# Side-chain replacements in a minibinder against a Sphingobium acyltransferase

This site on an acyltransferase from Sphingobium sp. SCG-1 posed a mixed chemical problem: a binder had to cover hydrophobic side chains on a helical surface while also satisfying serines and arginines in the adjoining loops. Nothing was tested at the bench, and all structures and binding effects were computed.

Target sequence: MMSSCLPSGAEYMGEAIEHKAMRQSRKLTPLMGFIRYKAAISPRADVETGAWLSVGHNSRVSSFVRICSNGGPVVIGPNTDIGVSSFIGGGREGVRIGRNCLISPHCWIGTSHYEVPASVKVPPDRKQGMIVIGDNVWVGAGAVILDDVAVGSGAIISPNSVVTSNIPENAIVQGNPAKTIFIRR

Starting binder, 64 residues: NEKEEIEELISNLEELLSFSRKQLEFYKDADPDNPEEYYDYLWIQDLEMMISLAKEVIEELRKQ

Predicted structure:
């Protein structure tokens, strides 16, 4: 059986072997994405559909989106739209986005330490945590969400906001750094 | 069984075709010169590309 890095079912291996050229071509990513996830991935997105990525059903990954899951897991819930030219990059702790979210165009959701060489030491008091975005969140165009942030379900992040700390559920936030301006009950 | 795997793959791709065609109908008439519709226009282009690719792959699989 093939390498221990992959699921080892004979059924899985048979399909992978037959369609190796399809799986290896970035042109074919949208076909493999739909087969695997029942999600629509743009042919013009830069997405690896390996073991570190999960996309929920009915979700959309729009043109020119880049999802980097080589450094850590990226999990996107169902019915969630990732807008044009947005970036999602999981650090070692990863990125999780809930269901029914709208990530507007040109957002950055990623760690400030992505691709930092192993020789660079992280200060002892610095938190390195997963980026967690809850359910029913609207992230406005051009917003930036940095590492070790939890965005509560139902939150609205105003366009061009820079989120550096946790956001309460149902909060509307704005600015750089983003501040809560209202919390819906 | 290889034959069943090919048939399942074709079935999944036909589902993608159905999905894409429904999406095209929903987004038809998006005007690239209207700022509010530009991203819908880009999505139409993506859907057409996915349809073309899926049809090509289905045709190739059926030759097996």

The binder's first helix lay against target Leu31, Phe34 and Ile35, and its second crossed the target loop containing Ser42, Pro43 and Arg44. Each mutant was built from and compared with the working design, the best sequence up to that point. All replacements were in the binder.

## Serine 18 to valine, glutamine 45 to glutamate, glutamine 64 to leucine

Computed binding went up, and this mutant became the working design. On the second helix, Gln45 had hydrogen-bonded to target Arg44, whereas Glu45 formed a salt bridge with it. Positions 18 and 64 made no lasting contact before or after, so charge pairing was the likeliest cause, although it was not tested alone.

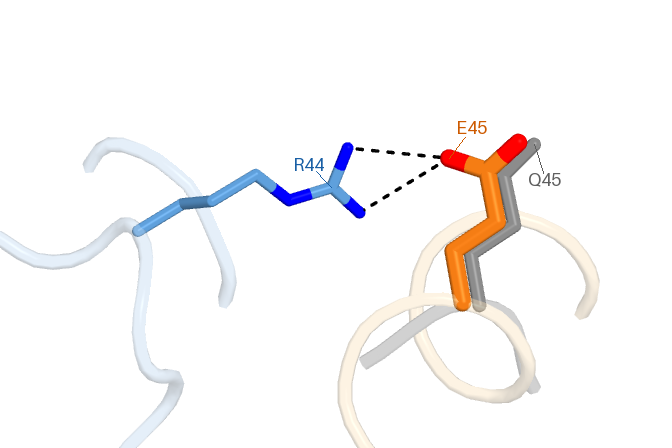
Glutamine 45 to glutamate beside target Arg44, with the old side chain gray, the new one orange and the target blue. Only one of the repeated predictions is pictured each time, with dashes for its possible hydrogen bonds; the description keeps to bonds found in a majority of the models.

## Asparagine 12 to glutamine, leucine 16 to methionine

These first-helix replacements left predicted binding about the same and were not kept. Gln12 rested on target Ile35, as asparagine had. The flexible Met16 preserved leucine's contacts with target Leu31 and Phe34 and also reached Pro30, without evident benefit.

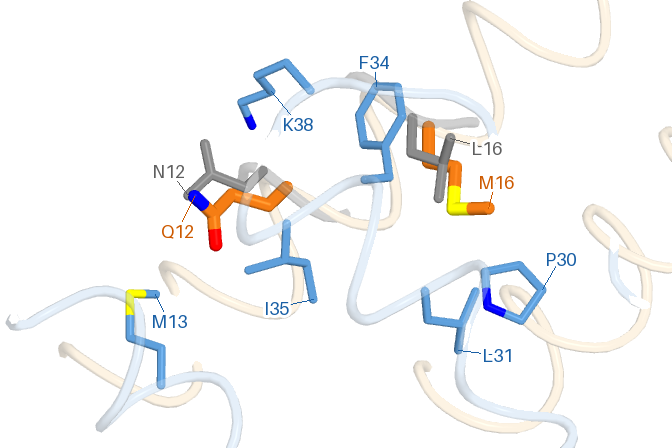
Leucine 16 to methionine and asparagine 12 to glutamine, near target Pro30, Leu31, Phe34 and Ile35.

## Glutamate 2 to methionine, leucine 16 to methionine

Computed binding held level, so the working design stood. Position 2, early in the first helix, had no stable target partner with either side chain. Met16 again reached target Pro30, while binder Leu53 gained contact with target Lys27 and binder Asn12 lost target Ile35.

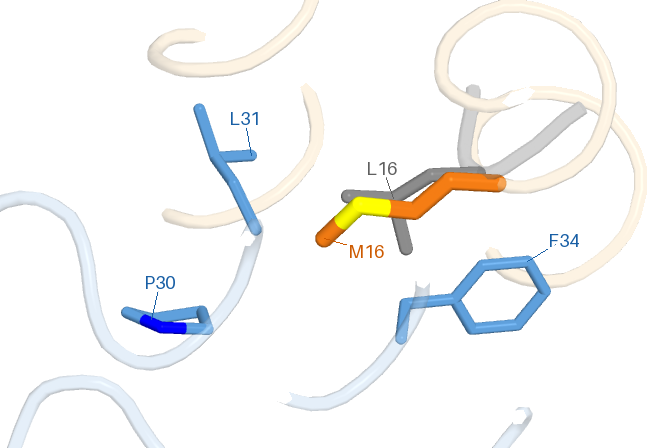
Leucine 16 to methionine among target Pro30, Leu31 and Phe34.

## Glutamate 8 to lysine, asparagine 12 to glutamine, leucine 16 to methionine

No appreciable change in binding was predicted, and the mutant was set aside. Position 8 did not consistently touch the target, which probably made its charge reversal tolerable. Gln12 and Met16 behaved as before, and binder Met50 lost contact with target Pro30.

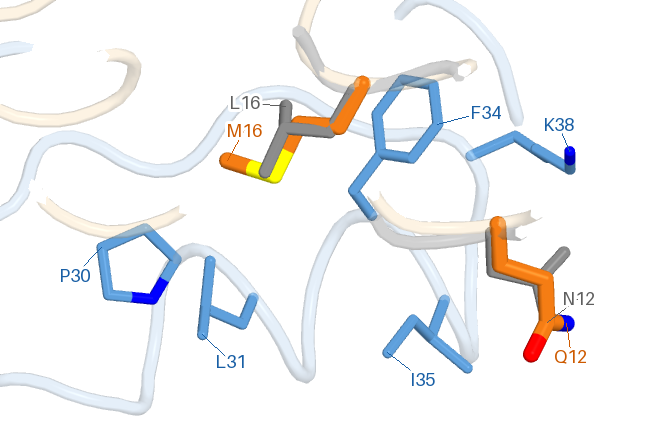
Leucine 16 to methionine and asparagine 12 to glutamine, with target Pro30, Leu31, Phe34, Ile35 and Lys38.

## Glutamate 15 to proline, tyrosine 27 to phenylalanine, aspartate 46 to proline

This combination was predicted to impair binding severely and was discarded. The mutant could not be placed reliably on the target. Previously, Glu15 had paired with target Lys38, and Tyr27 had hydrogen-bonded to target Arg60. Asp46 had hydrogen-bonded to target Ser42 and Ser63 and formed a salt bridge with Arg44. The replacements removed all three polar groups and put a potentially helix-breaking proline in each helix, so no single cause could be assigned.

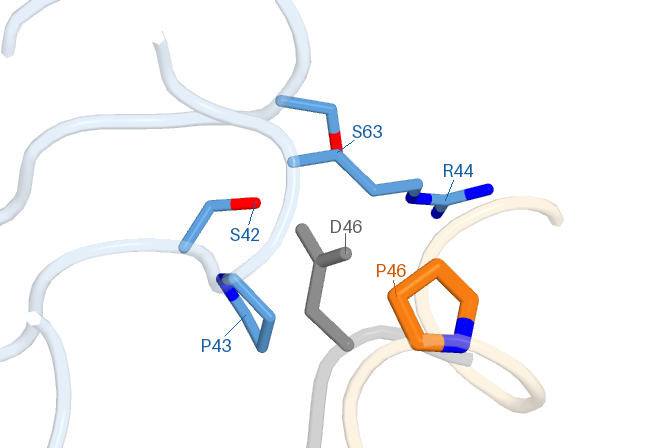
Aspartate 46 to proline, overlaid on the earlier pose beside target Ser42, Pro43, Arg44 and Ser63.

## Asparagine 12 to alanine, glutamate 15 to leucine, leucine 16 to isoleucine

Computed binding went down sharply, and none of these replacements was retained. Ala12 only grazed target Ile35, while Leu15 lost the salt bridge to target Lys38 and most of the contact with Phe34. The β-branched Ile16 added target Ile35 to its neighbors. The binder shifted, and a new salt bridge from its Glu56 to target Lys27 did not compensate. Together, the replacements probably disturbed the seating of the first helix.

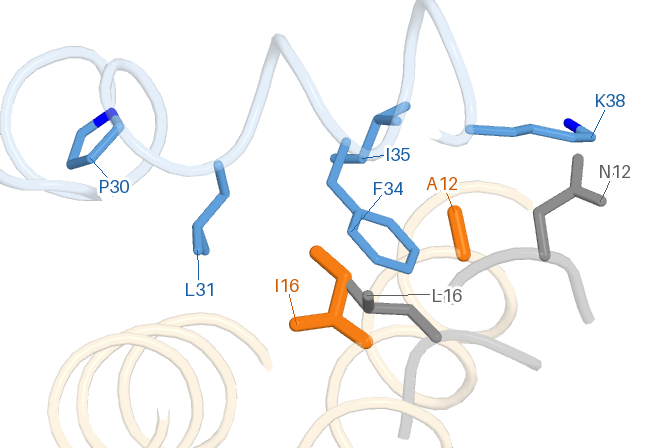
Leucine 16 to isoleucine and asparagine 12 to alanine, near target Leu31, Phe34, Ile35 and Lys38.

## Isoleucine 6 to glutamine, aspartate 46 to serine, leucine 61 to isoleucine

A large fall in computed binding ruled this mutant out. Its position on the target became uncertain. Ile6 and Leu61 had made no persistent contacts, which pointed to position 46 on the second helix. There, a short, neutral serine could not pair with the charge of target Arg44 and probably could not span Ser42 and Ser63.

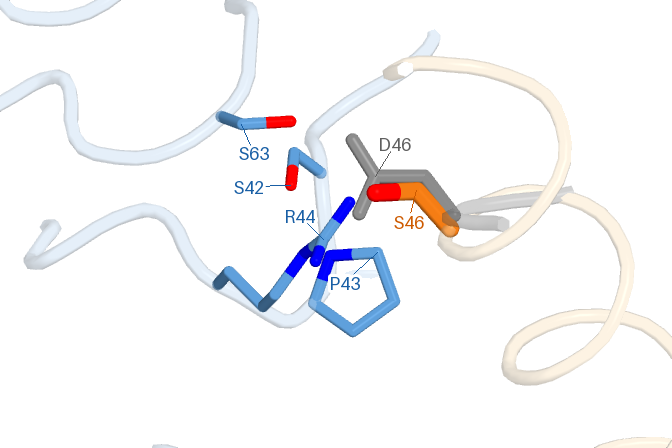
Aspartate 46 to serine, superimposed on the earlier pose with target Ser42, Pro43, Arg44 and Ser63.

## Isoleucine 44 to lysine, alanine 54 to valine

These second-helix replacements were predicted to improve binding, and both entered the working design. Ala54 had scarcely reached target Leu31, whereas the larger valine packed against it. Binder Leu53 and Val57 gained contact with target Lys27, and binder Glu56 formed a salt bridge to it, although Met50 and Leu53 lost target Pro30 and Leu28, respectively. Position 44 stayed clear of the target. Better hydrophobic filling was a plausible explanation, but Lys44 may also have contributed.

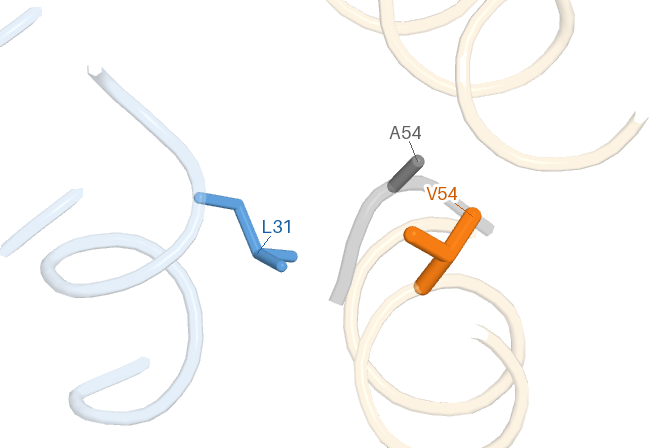
Alanine 54 to valine next to target Leu31.

## Leucine 16 to methionine, tyrosine 39 to glutamate

Computed binding dropped steeply, and the pair was rejected. No dependable bound arrangement emerged. On the second helix, Tyr39 had rested against target Val84 and Pro105 and hydrogen-bonded to His106. Since Met16 had been tolerated earlier, the likelier problem was exchanging an aromatic ring for a charge beside nonpolar residues.

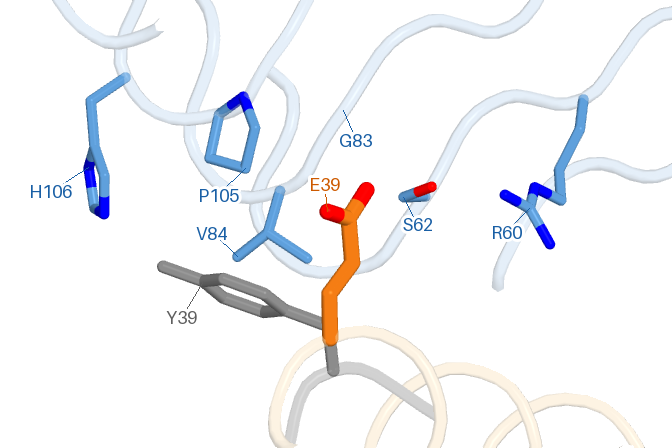
Tyrosine 39 to glutamate near target Val84, Pro105 and His106.

## Glutamate 2 to methionine and leucine 16 to methionine, revisited

In the updated working design, this pair again left computed binding essentially unchanged and was not adopted. Glu2 now touched target Ile17 and paired with Lys20, and methionine gave up both contacts. Met16 added target Pro30, while the second helix lost its contacts with target Lys27, suggesting that these were dispensable.

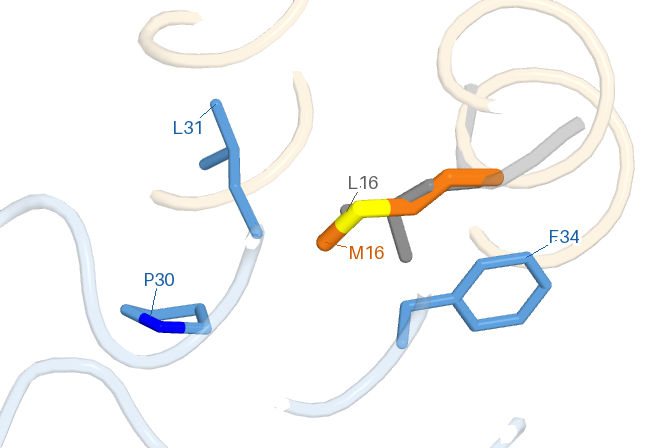
Leucine 16 to methionine beside target Pro30, Leu31 and Phe34.

## Glutamate 5 to alanine, phenylalanine 19 to lysine

This first-helix pair was predicted to impair binding greatly and was dropped. Ala5 lost glutamate's contact with target Ile17. Phe19 had packed against target Phe34 and Ala40, but lysine kept only Phe34, and binder Leu16 lost target Leu31. Reduced packing offered an explanation, without showing which replacement was responsible.

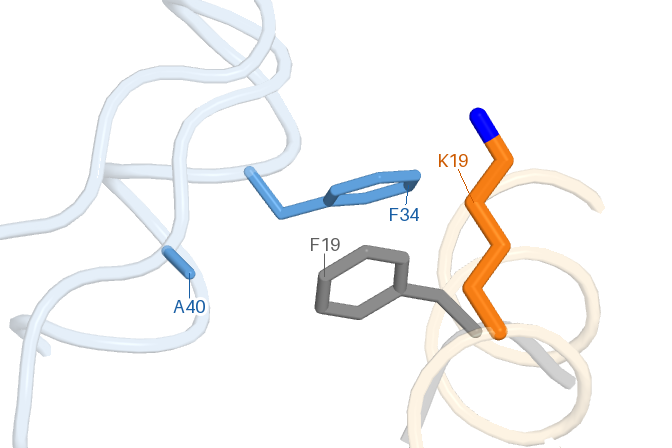
Phenylalanine 19 to lysine beside target Phe34 and Ala40.

## Glutamate 2 to methionine, leucine 16 to methionine, phenylalanine 19 to lysine

Predicted binding hardly moved, leaving the working design in place. Lys19 again touched only target Phe34, while Met16 covered target Pro30, Leu31 and Phe34. Lysine was therefore not always costly here. Either losing Glu5 had caused the preceding decline or Met16 compensated for Lys19; the contacts did not settle the matter.

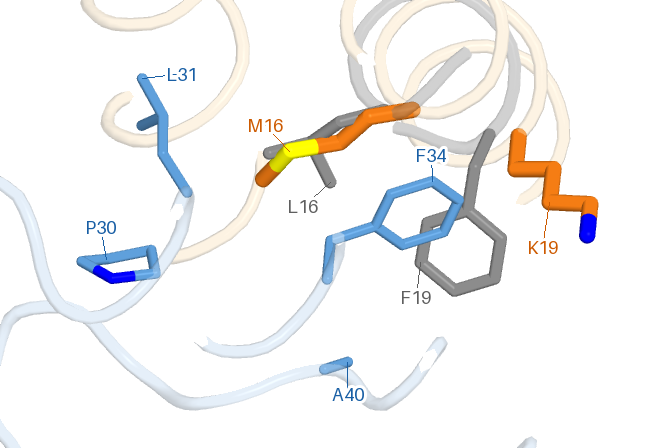
Leucine 16 to methionine and phenylalanine 19 to lysine, with target Pro30, Leu31, Phe34 and Ala40.

## Aspartate 46 to asparagine, leucine 61 to phenylalanine

Computed binding fell far below that of the working design, which was retained. The mutant had no well-defined placement. Asparagine preserved aspartate's size but lacked its charge, suggesting that the salt bridge to target Arg44 mattered. However, Leu61, late in the second helix, had lightly brushed target Ala21, and a bulkier ring there might also have interfered.

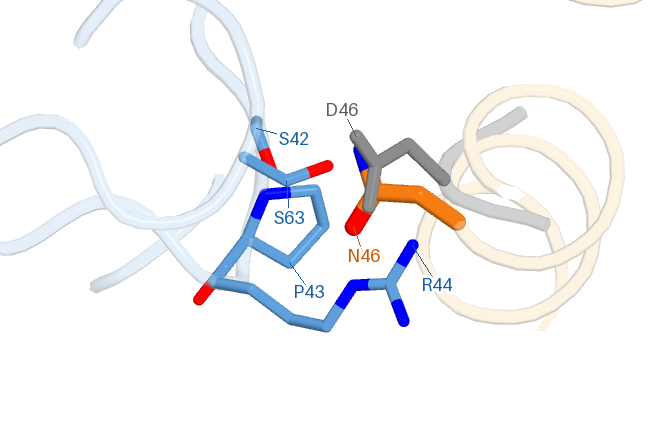
Aspartate 46 to asparagine, overlaid on the earlier pose near target Ser42, Pro43, Arg44 and Ser63.

## Asparagine 1 to serine, leucine 16 to methionine, tyrosine 39 to glutamate

A severe loss of binding was predicted, and the mutant was not carried forward. It could not be positioned with confidence. The terminal Asn1 had lacked a regular target partner, so suspicion again fell on removing the Tyr39 ring from target Val84 and Pro105.

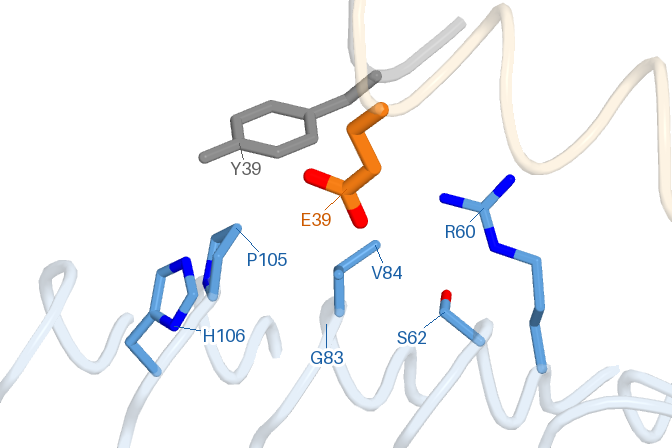
Tyrosine 39 to glutamate with target Arg60, Val84, Pro105 and His106.

## Aspartate 46 to glutamine, glutamate 60 to aspartate

Computed binding went down by a wide margin, and this pair was discarded. The modelled complex was unreliable. Glutamine, like every other replacement at position 46, removed the carboxylate facing target Ser42, Arg44 and Ser63. Shortening Glu60 on the second helix may also have cost its hydrogen bond to target Ser25.

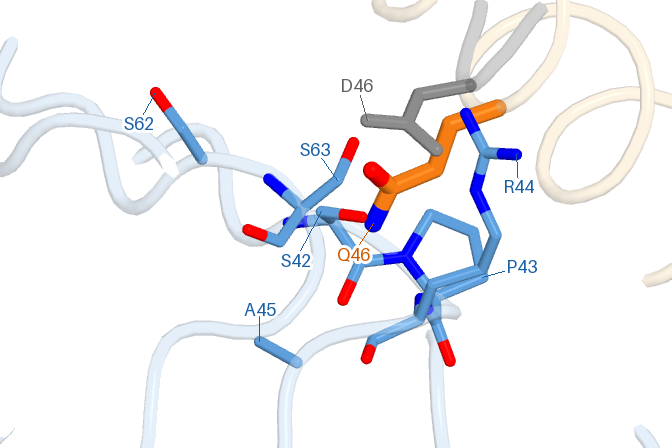
Aspartate 46 to glutamine among target Ser42, Pro43, Arg44 and Ser63.

## The resulting design and the site's preferences

The best design carried Val18, Lys44, Glu45, Val54 and Leu64, and was predicted to bind better than the start. In its confidently modelled interface, Leu64 now touched target Gln24.

Final sequence: NEKEEIEELISNLEELLVFSRKQLEFYKDADPDNPEEYYDYLWKEDLEMMISLVKEVIEELRKL

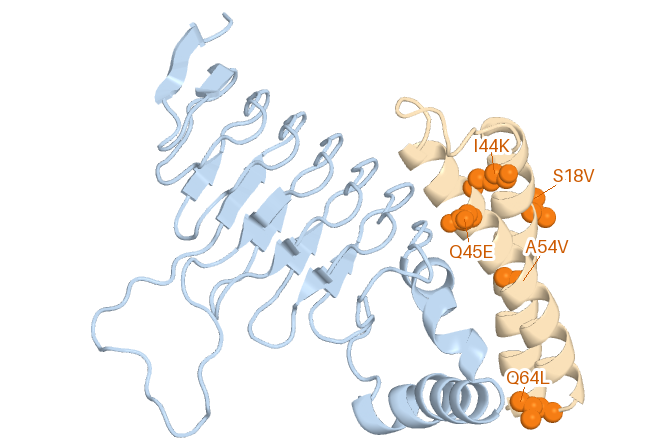
The final complex, with the target pale blue, the binder pale orange and side chains differing from the start as orange spheres.

On the binder's second helix, the predictions favored aspartate at 46 for target Ser42, Arg44 and Ser63, and tyrosine at 39 for target Val84, Pro105 and His106. Glutamate at 45, facing target Arg44, and valine at 54, against target Leu31, accompanied the gains, although neither was tested alone.

On the first helix, they favored leucine or methionine at 16 against target Leu31 and Phe34, an amide side chain at 12, and glutamate at 15 near target Lys38. Keeping Glu5 and Phe19 was the safer choice. They disfavored mutants with a neutral residue at 46, glutamate at 39 or prolines within the helices, as well as the combination of Ala12, Leu15 and Ile16.